The starting design is a 77-residue minibinder against a bacterial DUF2442 domain-containing protein. Every structure and outcome described here is a computational prediction, and none has been tested in the laboratory.

Target sequence: MVAWKVESLRPLPGYRLEVTFADGLRGIVDLSDVPHVGVFASWADPAYFERVTVNPVTKTACWPNGEDVAPDAMYDEVKQRQASAA

Starting design: PDRAEVEAELPPVGEKWSAARVVLIIEEGGERREIQWGKNQLIRGVPSLAEARERTLRQIFELHPELKEAYEAIRRQ

Here is the predicted structure of the unmutated complex.
Amino acid sequence: MVAWKVESLRPLPGYRLEVTFADGLRGIVDLSDVPHVGVFASWADPAYFERVTVNPVTKTACWPNGEDVAPDAMYDEVKQRQASAA
Amino acid sequence: PDRAEVEAELPPVGEKWSAARVVLIIEEGGERREIQWGKNQLIRGVPSLAEARERTLRQIFELHPELKEAYEAIRRQ
């Protein structure tokens, strides 16, 4: 079992994602501080951000132009948030 | 000859992010396979290229243990 595989995604307002991982971990990943420049310029349109899907190769969040987010980093962020909230 | 390589680039995205582009290349029995591991995979922070490469290989090999076996066998020269 690869725990950090993304099973489902829900885009939220403010450039955030609700992510559910293969081991059942669920939480919020905050991408609001990513600058909308270069390959991420399309993120300036909130509707584009909402087109996030699971990449069948990397098993993580990705967007139509091929941007994706490191799945182990997302997993760690959600784990960290839960540890801080406890 | 059999060959296993990792090509990696890590341009920064602002001051707090990087975007990794990593390709695993395996040539085995005359066949070449390329695994494009994200075009621009966001990583928080600015790790070294070596750190990004190692961490990306770990992702690949956790999902594809058969590629890990091939990679290690070839590089065990």

The binder lays its fourth strand alongside a target strand. Binder Asn40 and Leu42 make backbone hydrogen bonds to target Asp68, and Leu42 also bonds to target Ala70 while its side chain rests among target Val34, Phe40 and Val69. On one side, binder Val13 and Trp17 cover the target loop around Asp33 and Pro35. On the other, the binder's helix runs from target Asp72 to a patch around target Trp4.

## Mutant 1: position 16

Changing binder lysine 16 to leucine leaves computed binding about the same. Neither side chain makes a lasting contact with the target from this loop, which probably explains why losing the charge matters little. The starting design remains the running best.

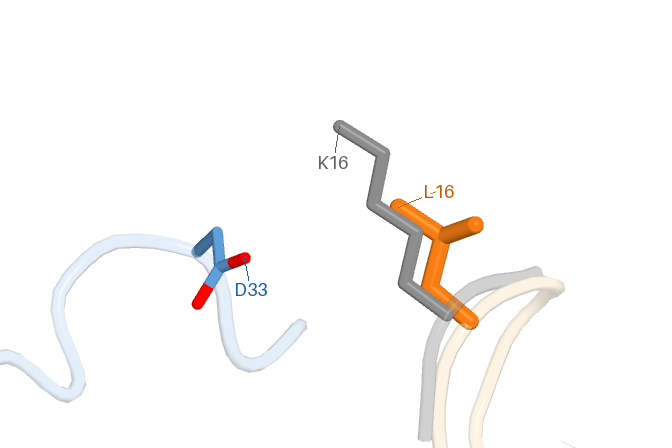
Lysine 16 to leucine, with the old side chain in gray, the new one in orange and target Asp33 in blue. Each close-up shows one of several predicted models, with close polar atoms joined by dashes; the text counts only contacts that most of the models share.

## Mutant 2: position 63

The substitution of leucine 63 to methionine, in the binder's helix, makes no real difference to computed binding and is not kept. Methionine still lies against target Trp4, Lys5 and Lys59, though it loses Val2. A flexible nonpolar chain seems an adequate replacement against the tryptophan ring and the lysines' hydrocarbon stems.

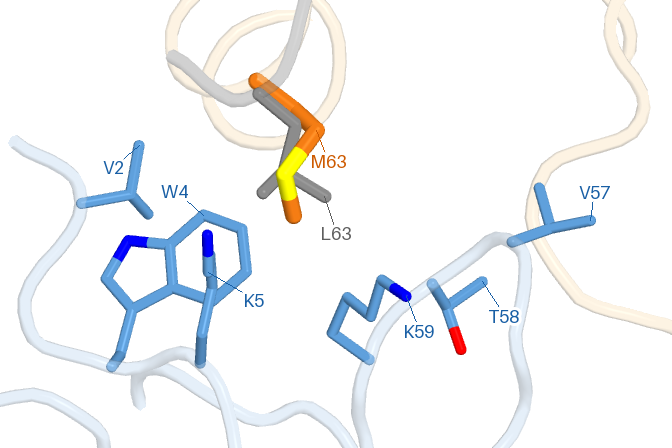
Leucine 63 to methionine, with target Val2, Trp4, Lys5 and Lys59.

## Mutant 3: positions 13, 41 and 42

With valine 13 to asparagine, glutamine 41 to arginine and leucine 42 to proline, computed binding goes down. No reliable placement of the binder emerges, so the new contacts are unknown. The original valine touches target Pro35 and Phe40, and the glutamine lies along target Asp68 to Ala70. Proline is a plausible culprit, since it lacks the backbone NH used in strand pairing, but this mutant cannot separate the three effects.

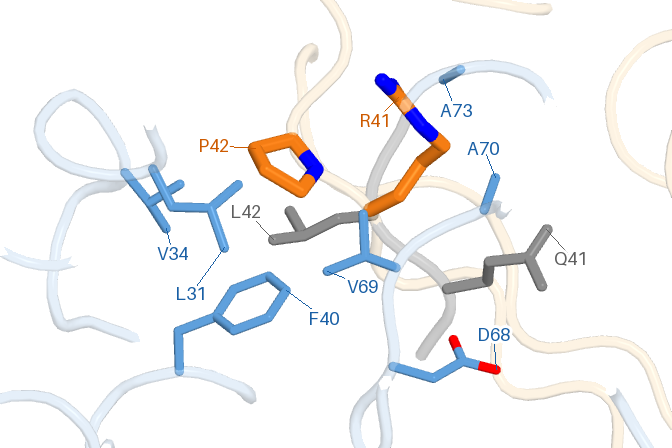
Leucine 42 to proline and glutamine 41 to arginine, with target Val34, Phe40 and Asp68 to Ala70.

## Mutant 4: positions 40, 44 and 59

This mutant combines asparagine 40 to arginine, arginine 44 to proline and glutamine 59 to asparagine, and computed binding goes up. In the binder's loop, Arg40 keeps the contact with target Val39 and the backbone bond to Asp68, and now reaches target Glu67, whose negative charge should suit it. Binder Pro44 trades a salt bridge with target Asp33 for contact with Ala73. On the helix, the shorter Asn59 lets go of target Pro71 but still touches Trp4 and hydrogen bonds to Asp72.

Elsewhere, binder Trp37 gains contact with target Trp4, while binder Trp17 and Lys39 lose hydrogen bonds to the target backbone. No one substitution can take the credit, and all three carry forward in the new running best.

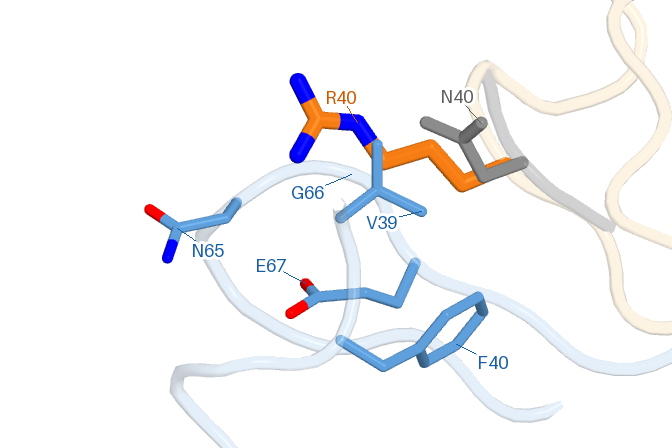
Asparagine 40 to arginine, with target Val39, Phe40 and Asn65 to Glu67.

## Mutant 5: position 42

When leucine 42 to proline is made alone, computed binding goes down sharply. The leucine sits among target Val34, Phe40, Trp43 and Val69 and pairs with the backbone of target Asp68 and Ala70. Proline holds none of these contacts. The binder shifts, its Arg40 and Gln41 lose their hydrogen bonds to target Asp68, and new contacts from binder Ile35, Trp37 and Gly38 do not compensate. Proline probably costs so much because it disrupts strand pairing and hydrophobic packing at once.

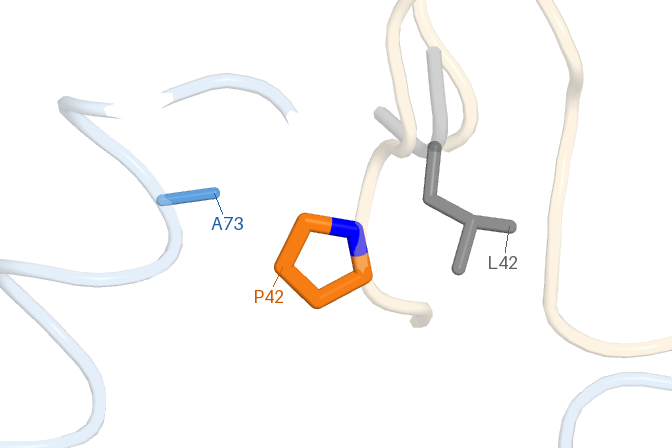
Leucine 42 to proline, with the old binder laid onto the new pose and target Ala73 drawn.

## Mutant 6: position 17

After tryptophan 17 to tyrosine, in the binder's second strand, computed binding holds roughly steady. Tyrosine keeps the hydrogen bond to target Asp33 and the packing against Asp33 and Val34, but no longer reaches Leu31. A smaller aromatic ring with a hydrogen bond donor appears sufficient. The running best retains tryptophan.

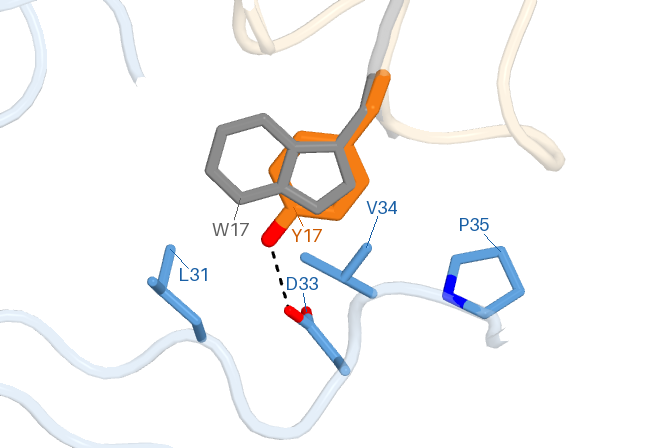
Tryptophan 17 to tyrosine, with target Leu31, Asp33, Val34 and Pro35.

## Mutant 7: positions 13, 39 and 43

Together, valine 13 to methionine, lysine 39 to isoleucine and isoleucine 43 to serine bring computed binding down. The binder settles in a different position, with Met13 touching target Phe40 but not Pro35. Binder Ile39 takes over Arg40's contact with target Val39 and its backbone bond to target Asp68, which suggests that the strand pairing has slipped. Position 43 only grazes the target before and after. Which substitution drives the shift is unresolved.

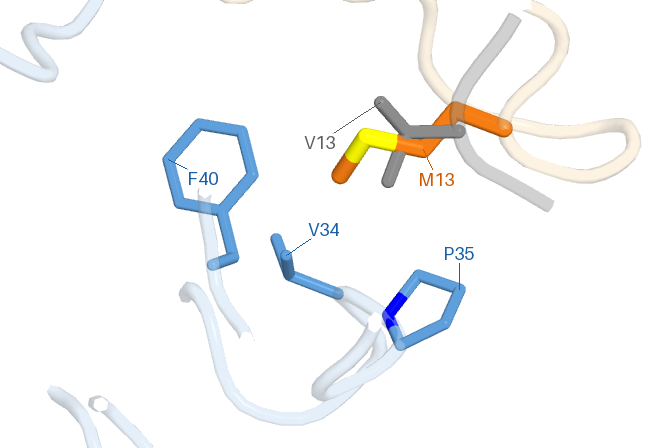
Valine 13 to methionine, with target Val34, Pro35 and Phe40.

## Mutant 8: positions 42, 62 and 63

The substitutions are leucine 42 to methionine, glutamate 62 to aspartate and leucine 63 to glutamine, and computed binding goes down a long way. The modelled complex is too uncertain to show contacts. Methionine may fit less well beside target Val34 and Phe40, aspartate may be too short to keep the hydrogen bond to target Trp4, and glutamine puts a polar group where leucine covered that same tryptophan. Any of these could contribute.

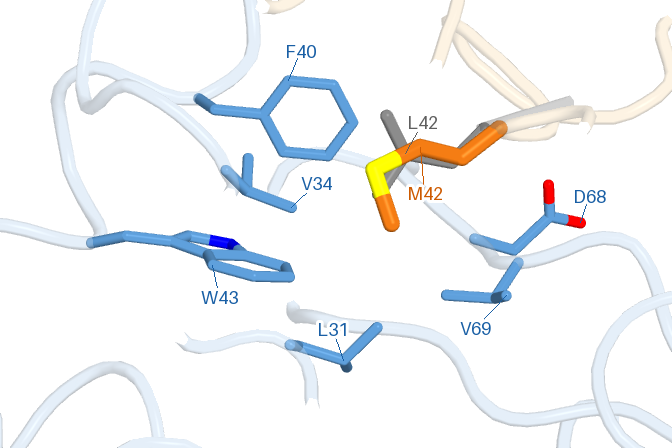
Leucine 42 to methionine, with target Val34, Phe40, Trp43 and Val69.

## Mutant 9: position 63

By itself, leucine 63 to glutamate sends computed binding steeply down. The leucine packs against target Val2, Trp4, Lys5 and Lys59, whereas the mutant finds no dependable binding position. The lysines might seem to invite an acid, but methionine's tolerance here suggests that the patch needs nonpolar cover, and that partly burying a charge costs more than any salt bridge returns.

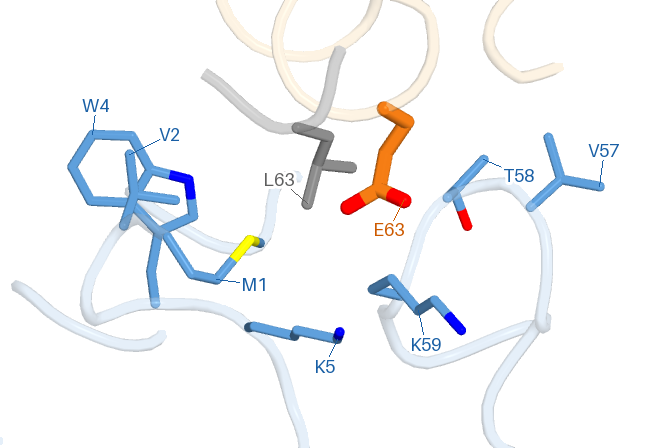
Leucine 63 to glutamate, with target Val2, Trp4, Lys5 and Lys59.

## Mutant 10: position 59

With asparagine 59 to glutamate in the helix, computed binding goes down. Glutamate still touches target Trp4 and adds Pro71, but the hydrogen bond to target Asp72 gives way to a close approach of two negative charges. The similarly sized glutamine of the starting design makes that bond, so charge is a likelier cause than length.

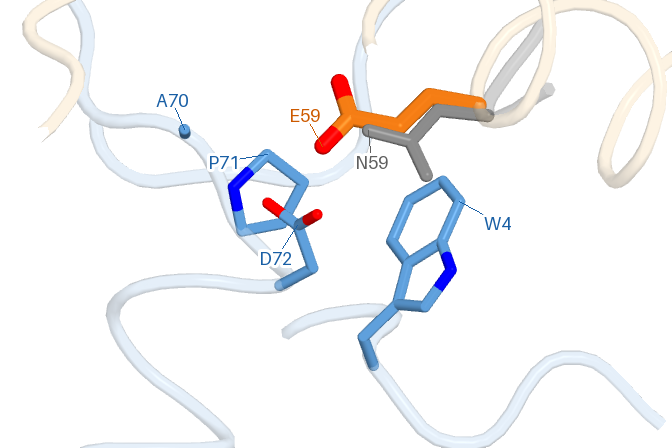
Asparagine 59 to glutamate, with target Trp4, Ala70, Pro71 and Asp72.

## Mutant 11: position 14

Changing glycine 14 to isoleucine in a binder loop takes computed binding down. The new side chain rests on target Pro35 and Phe40, but binder Val13 loses its contact with both. The added bulk seems merely to displace a neighbor, and may also strain a loop that benefits from glycine's flexibility.

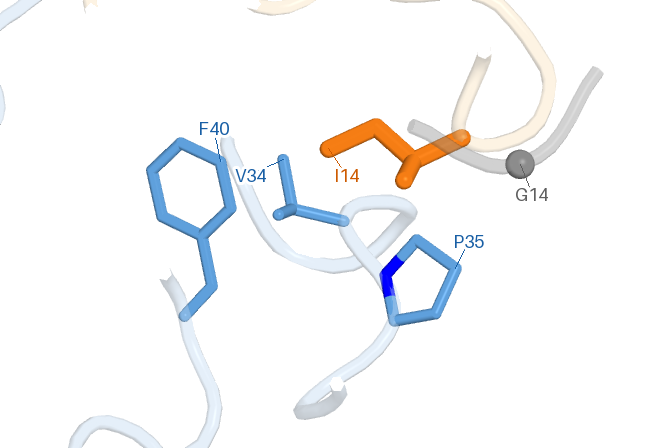
Glycine 14 to isoleucine, with target Val34, Pro35 and Phe40.

## Mutant 12: position 56

The substitution is threonine 56 to serine, in the binder's helix, and computed binding goes up by a wide margin. The contacts do not explain it: neither residue steadily touches the target, and binder Leu42 even loses its contact with target Trp43. Removing the branched side chain might let the helix form or settle more easily, but that is conjecture. Ser56 joins Arg40, Pro44 and Asn59 in the running best.

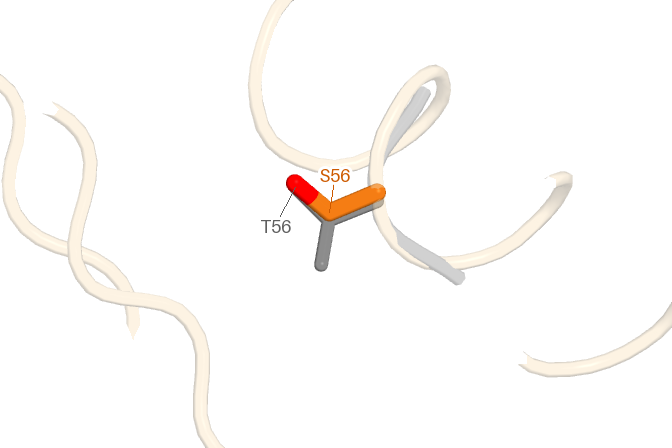
Threonine 56 to serine, with no target residue near enough to draw.

## Mutant 13: positions 17, 39 and 43

When tryptophan 17 to tyrosine is combined with lysine 39 to glutamine and isoleucine 43 to methionine, computed binding goes down. Tyrosine preserves the contacts with target Asp33 and Val34, and methionine, like isoleucine, only skims target Ala70. Glutamine just brushes target Asn65 and Gly66, where lysine packed against Gly66, and binder Arg55 stops packing against target Asp72. These small losses may add up, though no substitution is isolated.

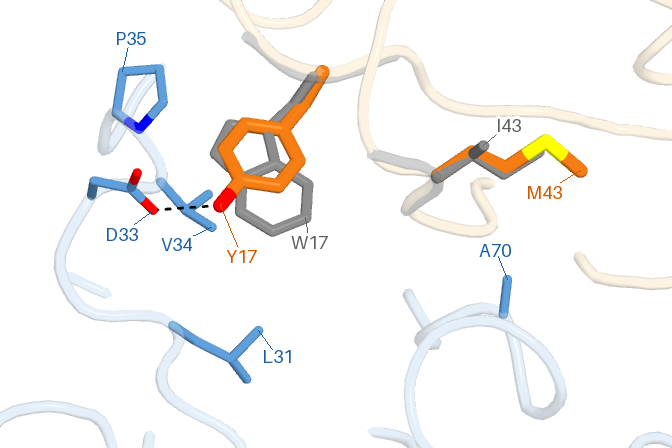
Tryptophan 17 to tyrosine and isoleucine 43 to methionine, with target Asp33, Val34 and Ala70.

## Mutant 14: positions 17, 50 and 64

Here tryptophan 17 to tyrosine comes with alanine 50 to glutamate and histidine 64 to aspartate, and computed binding moves down. Tyrosine again holds target Asp33 and Val34, while helix position 50 and loop position 64 have no stable target contact before or after. The contacts offer no clear cause. Since tyrosine alone was neutral in an earlier background, the added acids are suspects, perhaps through repulsion from an acidic site or an effect on the binder's fold.

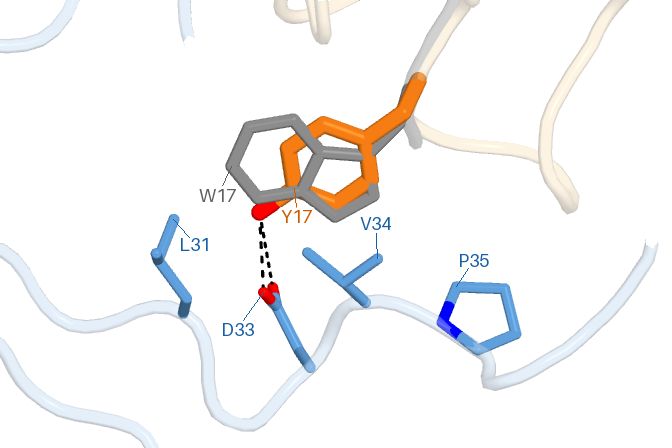
Tryptophan 17 to tyrosine, with target Leu31 and Asp33 to Pro35.

## Mutant 15: positions 9, 26 and 39

Glutamate 9 to arginine, isoleucine 26 to valine and lysine 39 to glutamine jointly push computed binding down. The first two lie in binder strands and do not engage the target, and Gln39 again loosens the contact with target Gly66. Binder Arg58 loses a salt bridge to target Asp72, while gains elsewhere include one between binder Lys16 and target Asp33. Both mutants carrying Gln39 fare worse, which casts suspicion on it without proving it responsible.

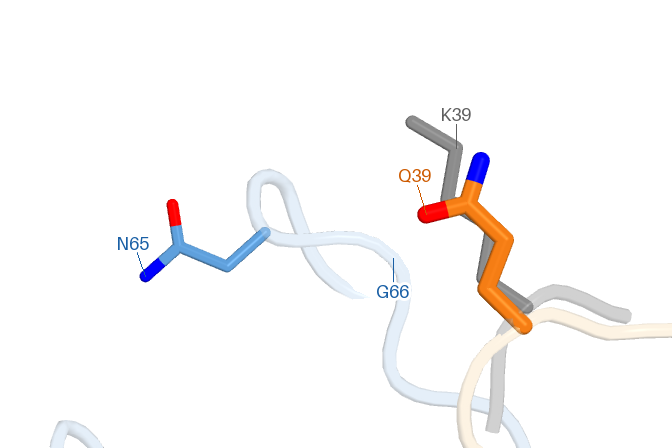
Lysine 39 to glutamine, with target Asn65 and Gly66.

## Mutant 16: position 35

For isoleucine 35 to methionine, in the binder's third strand, computed binding goes down. Both side chains make only glancing contact with target Val57, so the interface gives little explanation. Beta-branched isoleucine favors strands and may support the binder's own sheet better.

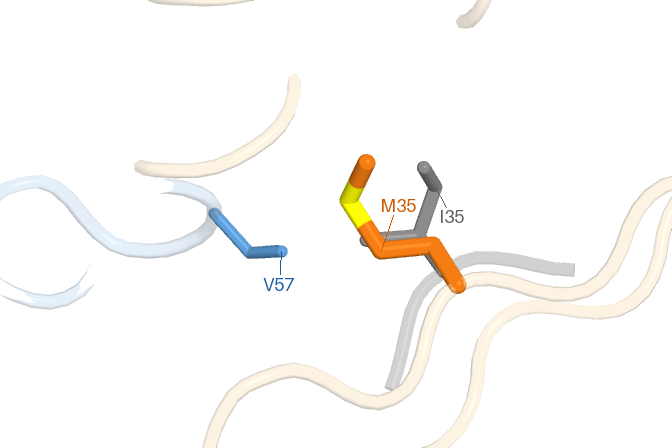
Isoleucine 35 to methionine, with target Val57.

## Mutant 17: positions 44, 59 and 62

With proline 44 to leucine, asparagine 59 to tryptophan and glutamate 62 to methionine, computed binding goes far down. The binder can no longer be placed with confidence. In the running best, Pro44 touches target Ala73, Asn59 hydrogen bonds to target Asp72, and Glu62 does so to target Trp4. Tryptophan may crowd its site and methionine is a poor hydrogen bond partner, but the individual effects are unknown.

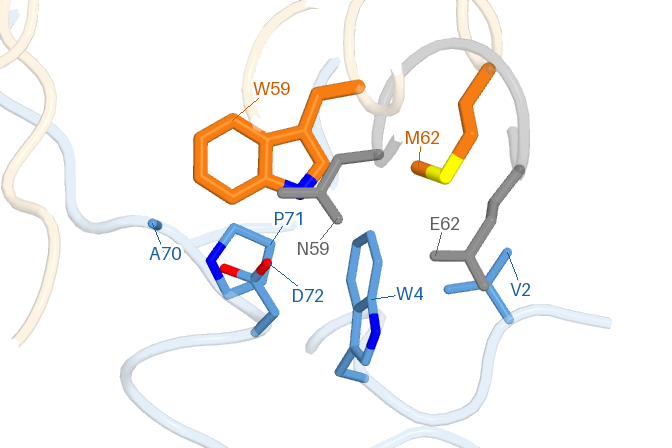
Asparagine 59 to tryptophan and glutamate 62 to methionine, with target Val2, Trp4, Pro71 and Asp72.

## The final design

The best design overall is mutant 12, whose computed binding is far above that of the start. It carries asparagine 40 to arginine, arginine 44 to proline, threonine 56 to serine and glutamine 59 to asparagine.

Final design: PDRAEVEAELPPVGEKWSAARVVLIIEEGGERREIQWGKRQLIPGVPSLAEARERSLRNIFELHPELKEAYEAIRRQ

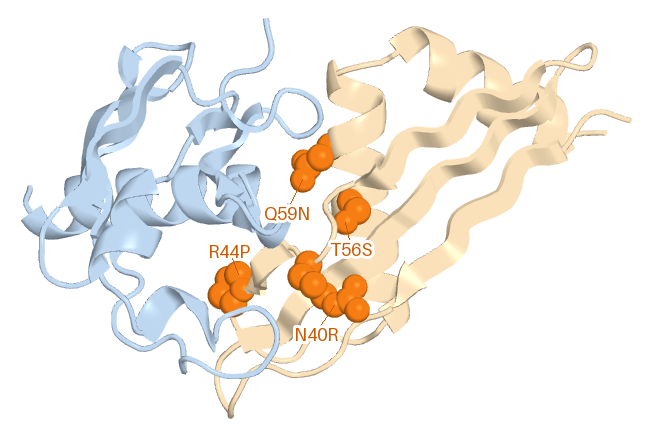
The whole final complex, with the target in pale blue, the binder in pale orange and the side chains that differ from the start as orange spheres.

## What this target wants

The predictions favor a binder whose backbone pairs with target Asp68 and Ala70 through positions 40 and 42, with leucine at 42 filling the hydrophobic patch of target Val34, Phe40 and Val69. Beside it, they favor binder Val13 against target Pro35 and Phe40, glycine at 14, and tryptophan or tyrosine at 17 to hydrogen bond with target Asp33.

Along the helix, they favor a nonpolar leucine or methionine at 63 against the patch around target Trp4, and a neutral amide at 59 facing target Asp72. The best model also has binder Arg55 and Arg58 forming salt bridges to that aspartate, and binder Glu62 hydrogen bonding to the tryptophan. Binder Arg40, Pro44 and Asn59 are supported as a set. Serine at 56 and isoleucine at 35 are each preferred despite little or no target contact, so positions behind the interface deserve attention too.

The predictions argue against proline at 42, glutamate at 59 or 63, and bulk at 14 that displaces an existing contact. More tentatively, they also discourage replacing binder Lys39 or Glu62, or adding acids at 50 and 64.